# Nanobody replacements against a DUF2187 domain

The starting design is a 118-residue nanobody that lays its framework face and CDRs across the strands of its target, a DUF2187 domain-containing protein from Lactobacillaceae.

Target sequence: MDKENLNIGDIVTGKVNEDLESAFTGTVEKVYENSALVTITDFDAVDKANVSELNNKIVVNLKQLKAAKTK

Starting nanobody: EVQLQASGGGLVQPGGSLRLSCAASGITVSTYTMSWYRQAPGKQREVVATIQRDGGTYYQDSVEGRFTISRDMAKNTVYLQMNSLKPEDTAVYFCNALRSSDDFENYWGQGTQVTVSS

A model of the two together, with the target as the first chain:
């Protein structure tokens, strides 16, 4: 995602190469130059222990984030 | 049609309590990640509390110990019990349902106003 299209409070999906095995969904808490701090709210059970160790927060490169669709 | 109906807001004094309800139709709450968000005037929307499908919970640091998210499967309803309310908790509170799959789902309810003032 581009930085200018990302707002604090947005729901996003992400996929990272480390820390978590599956895609996750969360809420943007802060936006940095090339990344965002995301509060993880939805995740696969395989990642439960790792999400707990991260205290439900992860910094994700903007290129690994997508806006979540609204139904 | 999916609907999330939030209720239970109101005016309360500091130190008081409120319980918010989010009655769902068109989905079964136990199969979604259910969250409460809030937005105060002039501020960004923020997640307050989340309950996962397996019952695991997350709370924002500023509300942990004071707020409790829960659900009643028989009533298909999610609650937010808010104790020890502070003026800083004044906001519109929104219920949200998420489920990630090939068919991503993200539903919002209408907000309910919580005002904490003496």

Numbering is sequential along each chain, not by antibody convention. Binder framework residues Y37, Q44, R45, V47 and W108 cover target I8, G9, I11, T27 and T39. CDR1 and CDR2 gather around target T41, D42 and F43, while CDR3 runs from target T25 out to the C-terminal K71.

Every structure and binding effect here comes from computation, not measurement. Each design is compared with the parent sequence, the best so far.

## R99Y, S100Y and S101T

In CDR3, S100 hydrogen-bonds to target T25 and D42, while R99 and S101 have no lasting partner. Together, these replacements make for a far worse predicted binder, with no reliable placement on the target. A tyrosine ring may not fit where the small serine bonds, although its effect is not isolated.

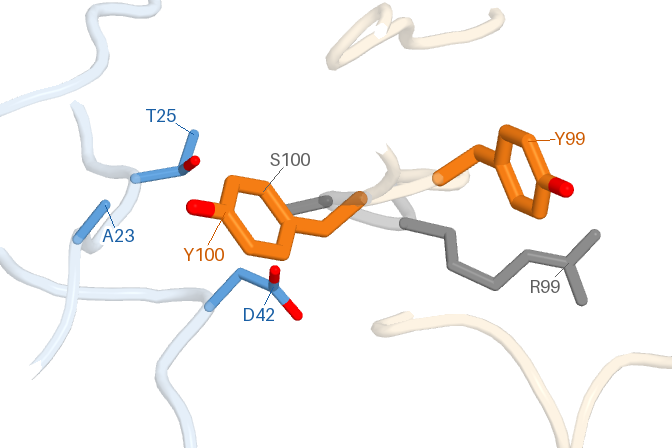
S100Y and R99Y overlaid on the parent pose near target A23, T25 and D42, with old side chains gray, new ones orange and target residues blue. These views use one predicted model apiece and draw its polar contacts as dashes; a bond that most other predictions lack is treated as absent in the text.

## R99S and N106D

Binder R99 has no stable contact, and N106 pairs backbone to backbone with target K71. Of parent and variant, the better predicted binder is the parent, by far. The variant finds no convincing pose. Aspartate could keep the backbone bond, so its charge or the loss of arginine may be responsible.

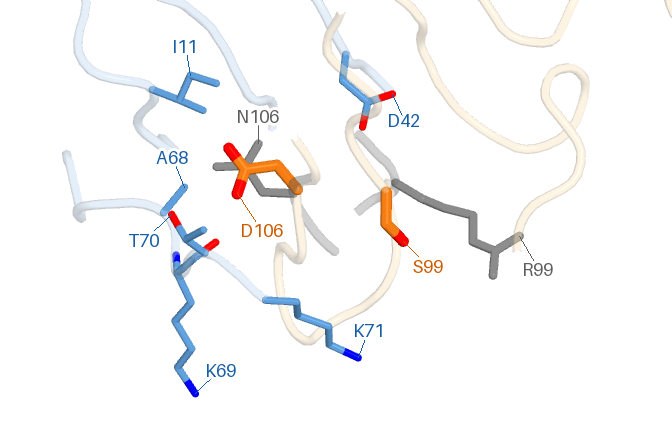
N106D and R99S overlaid on the parent pose, with target D42 and A68 through K71.

## D54E and N106D

D54 in CDR2 forms a salt bridge with target K48, and N106 holds the backbone of target K71. In a word, the prediction is worse, and greatly so. The complex is again unresolved. Glutamate preserves the charge at 54, so suspicion falls on the recurring N106D.

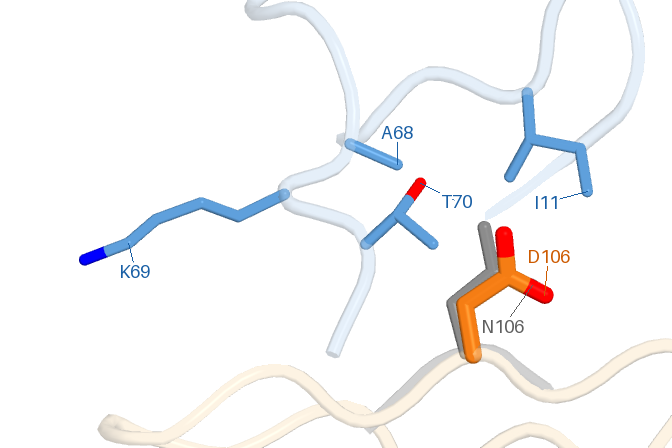
N106D beside target I11, A68, K69 and T70.

## F104Y and Y107F

Binder F104 rests against target T13, T25 and A68, and Y107 against target K71. For this variant, the modelled interface binds worse. F107 still meets K71, while Y104 keeps T25 and A68 but leaves T13. The added hydroxyl may be awkward on a patch of methyl groups.

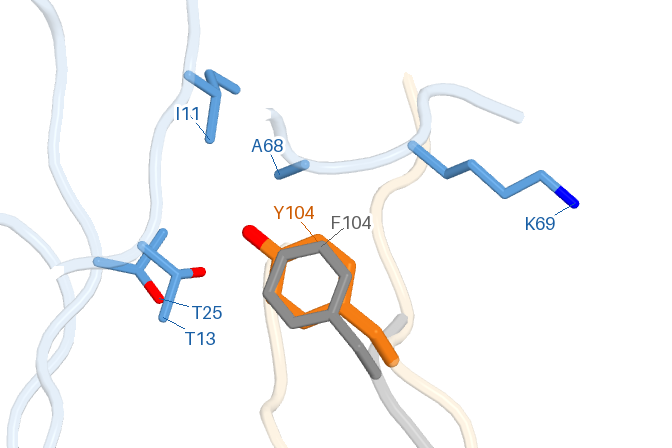
F104Y among target I11, T13, T25, A68 and K69.

## Y58T and E105P

Binder Y58 lies against target T39 and N56, and E105 only grazes target K71. The takeaway is that predicted binding deteriorates sharply. No dependable pose emerges. Threonine may be too short to cover the tyrosine's patch, or proline may distort CDR3.

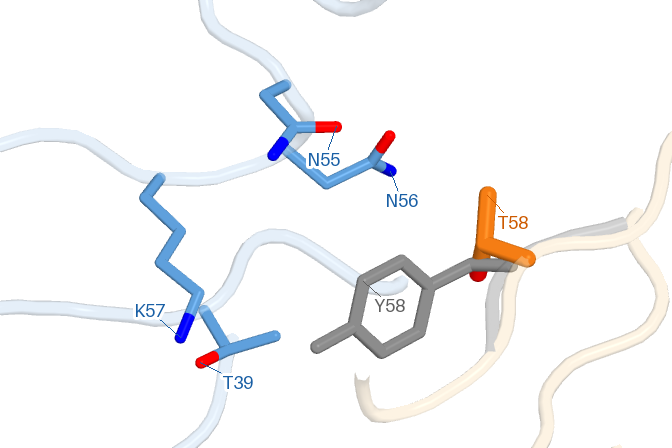
Y58T overlaid on the parent pose near target T39, N55, N56 and K57.

## S100T and F104I

Binder S100 bonds to target T25 and D42, and F104 covers target T13, T25 and A68. This pair improves predicted affinity and enters the parent sequence.

T100 keeps the serine's bonds, adds a backbone hydrogen bond to D42 and nestles against target A23 and F24. I104 retains T25 and A68. Elsewhere, binder T33 reaches target T41, and N106 gains target T70 and a bond to the A68 backbone. Threonine plausibly adds nonpolar contact without sacrificing the hydroxyl, though either replacement could help seat the loop.

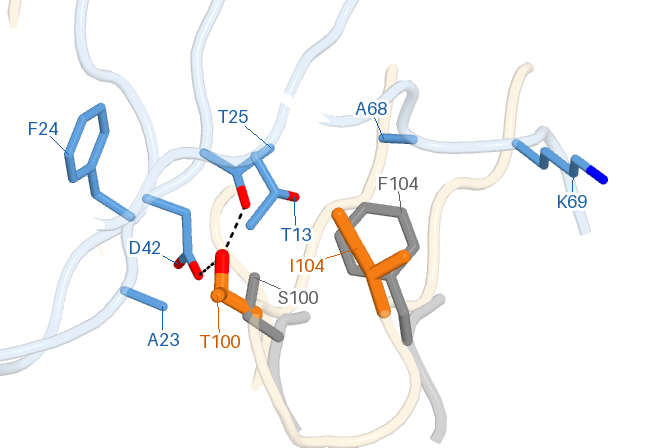
F104I and S100T with target T13, A23, F24, T25, D42 and A68.

## Y58D, N96Q and N106Y

Binder Y58 contacts target T39 and N56, N96 brushes target I11, and N106 engages target A68, T70 and K71. These replacements make for a much poorer binder in the model, which cannot place it with confidence. Charge at 58 and the loss of the compact amide at 106 are both plausible causes.

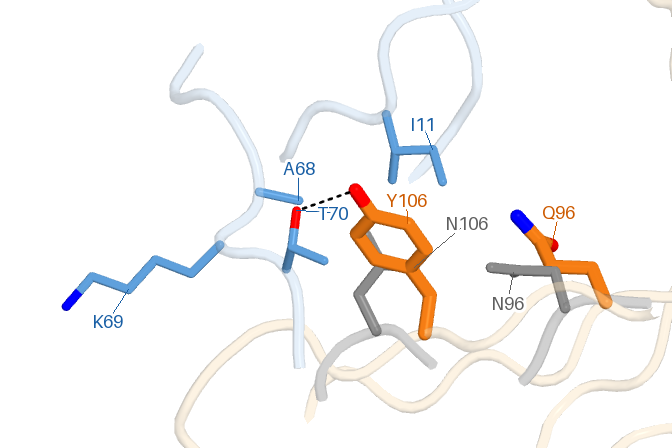
N106Y and N96Q near target I11, A68, K69 and T70.

## D103E, I104F and N106Q

Binder D103 forms a salt bridge with target K71, I104 meets target T25 and A68, and N106 bonds to the A68 and K71 backbones. Between the two sequences, the parent is expected to bind better.

F104 adds target T13 and K69, and Q106 touches target I11 and bonds to T70 and K71. However, the salt bridge and the A68 bond disappear, and binder T33, L98 and W108 lose contacts. The longer polar side chains probably overshoot their former partners.

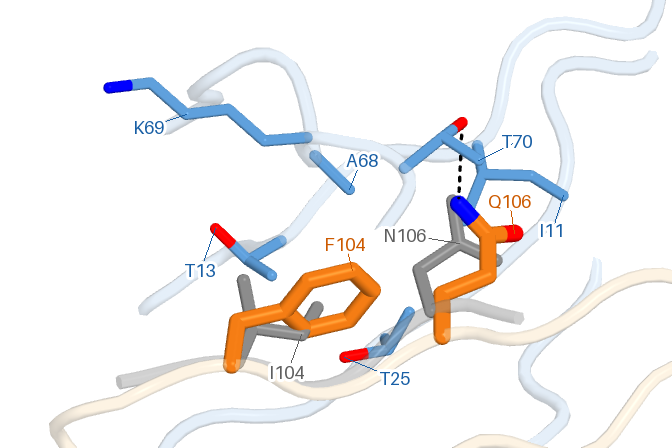
N106Q and I104F with target I11, T13, T25 and A68 through T70.

## I104L and N106W

Binder I104 sits against target T25 and A68, with N106 along target A68, T70 and K71. Summed up, the computed result is far worse.

L104 keeps only A68. W106 engages target K69 and T70 but gives up both of the asparagine's hydrogen bonds. Binder Y37 and L98 also lose target I11, and R45 no longer nestles against G9, suggesting that the bulky indole disturbs the wider fit.

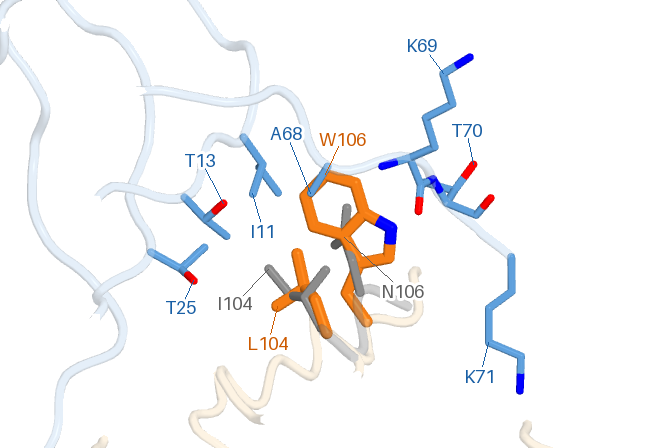
N106W and I104L with target I11, T13, T25 and A68 through K71.

## T33I and R53G

T33 in CDR1 touches target T41 and hydrogen-bonds to D42. Binder R53 forms a salt bridge with that aspartate and bonds to the target F43 backbone. The variant's interface is predicted to bind far worse, and its position is uncertain. Both replacements remove a polar partner of D42, which likely leaves the carboxylate poorly satisfied.

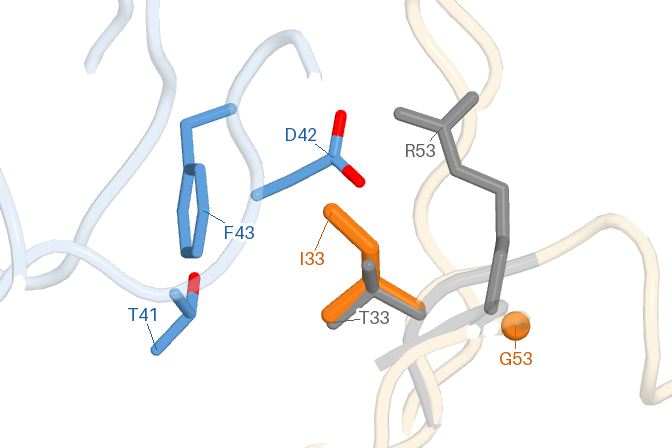
T33I and R53G overlaid on the parent pose at target T41, D42 and F43.

## Q52Y and D54G

Binder Q52 bonds to the target T41 backbone and leans on F43, while D54 pairs with target K48. The upshot is a steep fall in predicted binding, with no trustworthy complex. Glycine removes the salt bridge and may loosen CDR2, so the tyrosine cannot be judged separately.

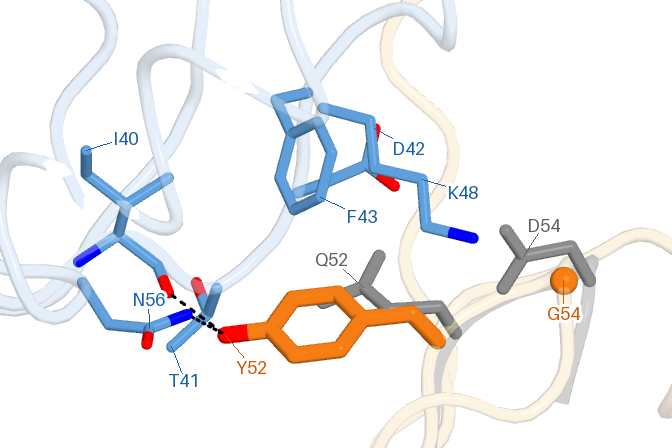
Q52Y and D54G near target I40 through F43, K48 and N56.

## T33S and Q52F

Binder T33 contacts target T41 and D42, and Q52 spans the T41 backbone and F43. These replacements strengthen computed affinity, and both are carried forward.

S33 keeps the D42 bond and takes over bonding to the T41 backbone, while F52 lies across T41, D42 and F43. Binder V47 and L98 also reach T41, and W108 bonds to target T70. The pair looks complementary, with serine supplying the hydrogen bond that the ring cannot.

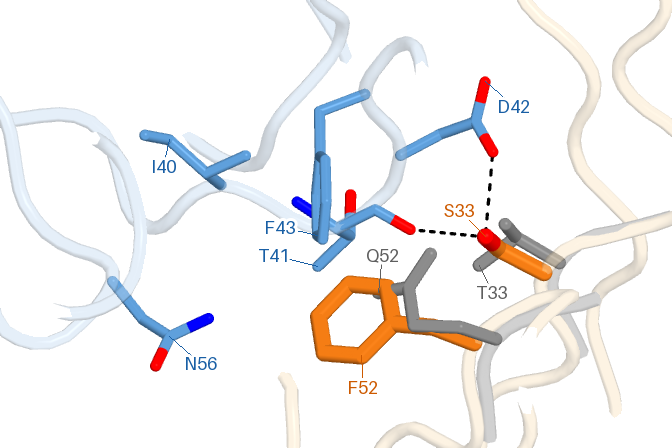
Q52F and T33S against target I40 through F43 and N56.

## Y58L, R99Y and I104V

In this parent, Y58 contacts target T39, N56 and K57, R99 skims target D42, and I104 touches target T13. The replacements make for a better predicted binder, which becomes the parent sequence.

L58 keeps only N56, V104 settles on target A68, and Y99 remains marginal. Binder V47 trades target T39 for T27, S33 loses its D42 bond, and F52 leaves D42. These contacts do not explain the gain. R99Y is evidently tolerable here, which points toward S100Y in the first design.

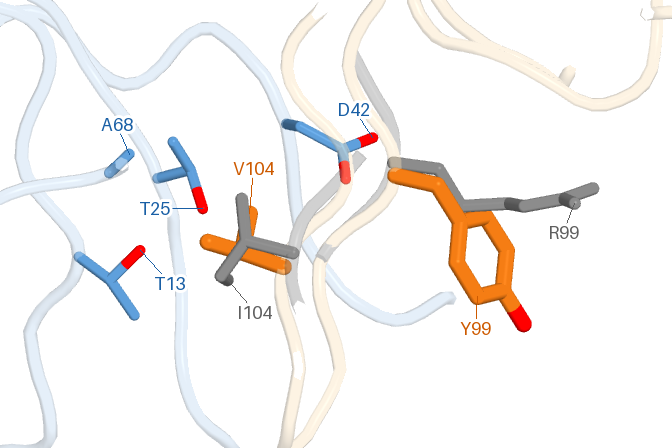
I104V and R99Y with target T13, T25, D42 and A68.

## S33I and T100Y

Binder S33 bonds to the target T41 backbone and touches D42. T100 fits against target A23 and F24 while bonding to T25 and D42. Of the two, the parent is by far the better modelled binder, and the variant has no credible pose. Both replacements put bulk where a small hydroxyl-bearing residue sat, probably crowding D42.

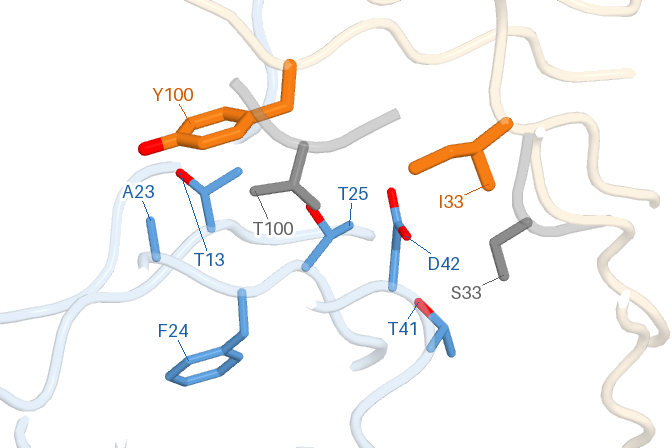
T100Y and S33I near target A23 through T25, T41 and D42.

## S33H and Y107V

Binder S33 sits at target T41 and D42, and Y107 flanks target K71. My short verdict on the prediction is much worse. The binding arrangement is left undetermined. Histidine may be too large for the serine's niche, and valine too short to reach the lysine.

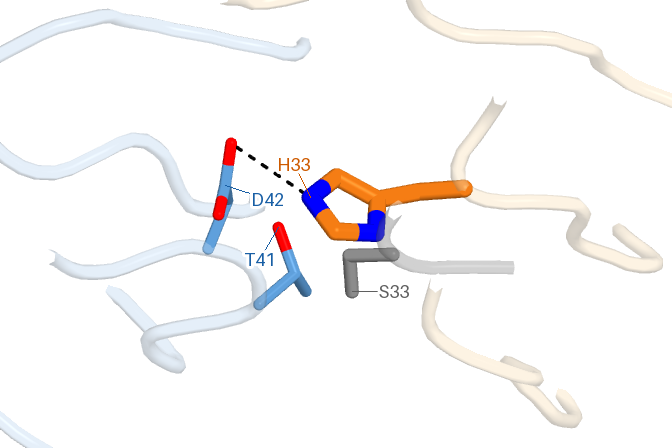
S33H beside target T41 and D42.

## T50Q and Y107Q

Binder T50 rests on target T41, and Y107 on target K71. This variant's interface is expected to bind far more weakly. Neither glutamine finds a lasting partner and the pose shifts, with binder Y37 and L98 leaving target I11, and V47 leaving T27. Flexible amides seem poor substitutes at these packing positions.

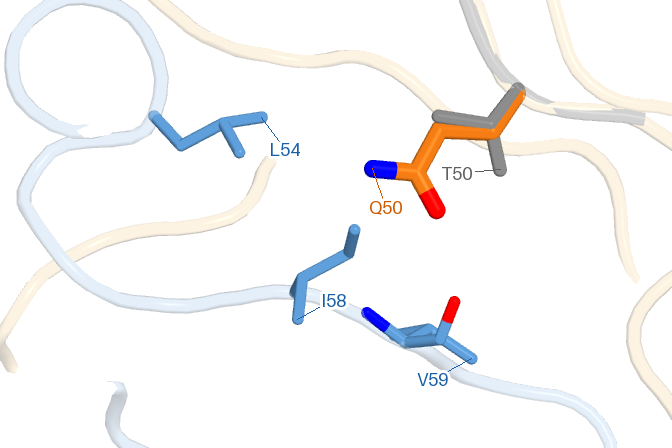
T50Q with the parent binder overlaid on the variant's pose, near target L54, I58 and V59.

## S33D and E105S

Binder S33 bonds to the target T41 backbone beside D42, while E105 has only slight contact with target K71. The message is that computed binding deteriorates badly. The model settles on no clear pose. Repulsion between the new aspartate and D42 is the likelier cause, though E105S could contribute.

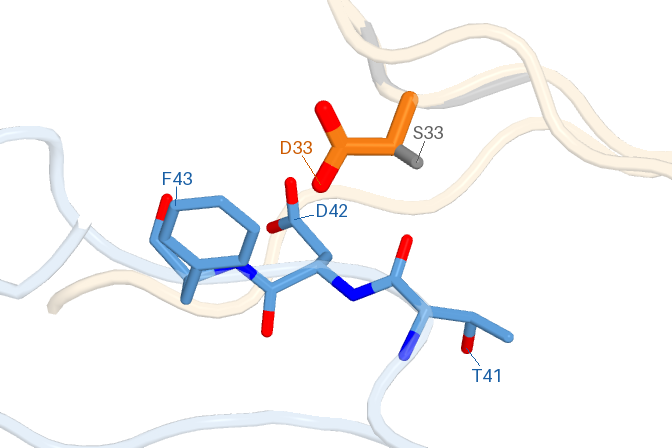
S33D overlaid on the parent pose at target T41, D42 and F43.

## S33T, T100S and D103S

Binder S33 engages target T41 and D42, T100 contacts target A23 through T25 and D42, and D103 pairs with target K71. This combination greatly weakens predicted affinity and leaves the pose in doubt. T33 and S100 both appear in the starting design, so the lost charge at 103, or a poor fit of T33 beside F52, may matter.

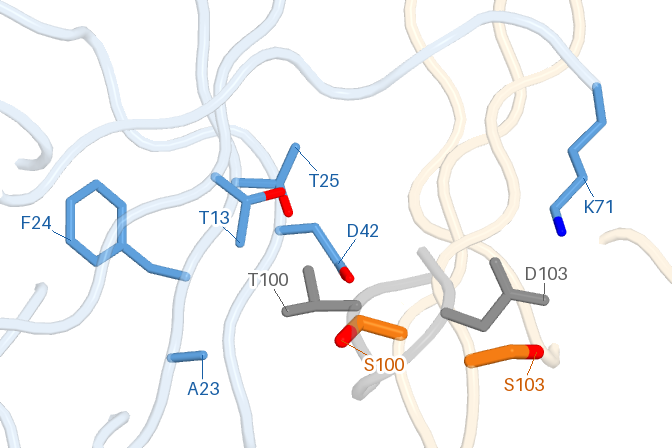
T100S and D103S overlaid on the parent pose near target A23 through T25, D42 and K71.

## F52Q and D103P

Binder F52 covers target T41 and F43, and D103 forms the salt bridge to target K71. These replacements make for a far worse predicted binder.

Q52 keeps only F43, and P103 hardly reaches K71. Binder R53 gains a bond to the F43 backbone, but R45 loses its packing against target G9. Losing both aromatic coverage and the salt bridge probably accounts for the decline.

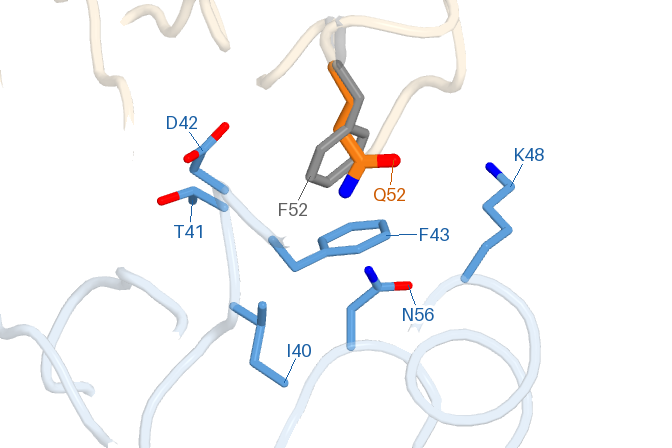
F52Q near target I40 through F43, K48 and N56.

## What this target wants from a binder

The best design carries T33S, Q52F, Y58L, R99Y, S100T and F104V. It has a confidently modelled interface and is predicted to bind far better than the start.

Final sequence: EVQLQASGGGLVQPGGSLRLSCAASGITVSTYSMSWYRQAPGKQREVVATIFRDGGTLYQDSVEGRFTISRDMAKNTVYLQMNSLKPEDTAVYFCNALYTSDDVENYWGQGTQVTVSS

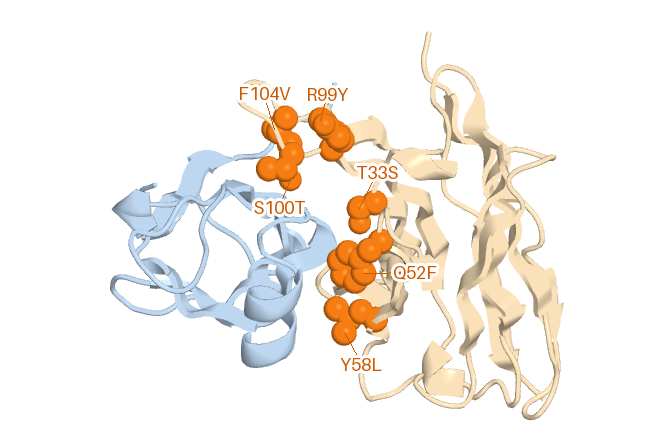
The final complex, with the target pale blue, the binder pale orange and side chains that differ from the start as orange spheres.

Because replacements arrive in groups, individual preferences are inferences. Around target T25, T41 and D42, the predictions favor small hydroxyl-bearing binder residues, serine at 33 and threonine at 100. They favor phenylalanine at 52 over target T41 and F43, supported by T50, and accommodate modest aliphatic side chains at 58 and 104.

The favored designs keep binder R53, D54 and D103 opposite target D42, K48 and K71, respectively. They also retain N106 and Y107 along the target's tail, and Y37, L98 and W108 over target I11.

The predictions argue against bulk or negative charge at binder position 33, tyrosine at 100, and giving up the salt bridges. Asparagine is worth preserving at 106, where every design that replaces it is predicted to bind worse.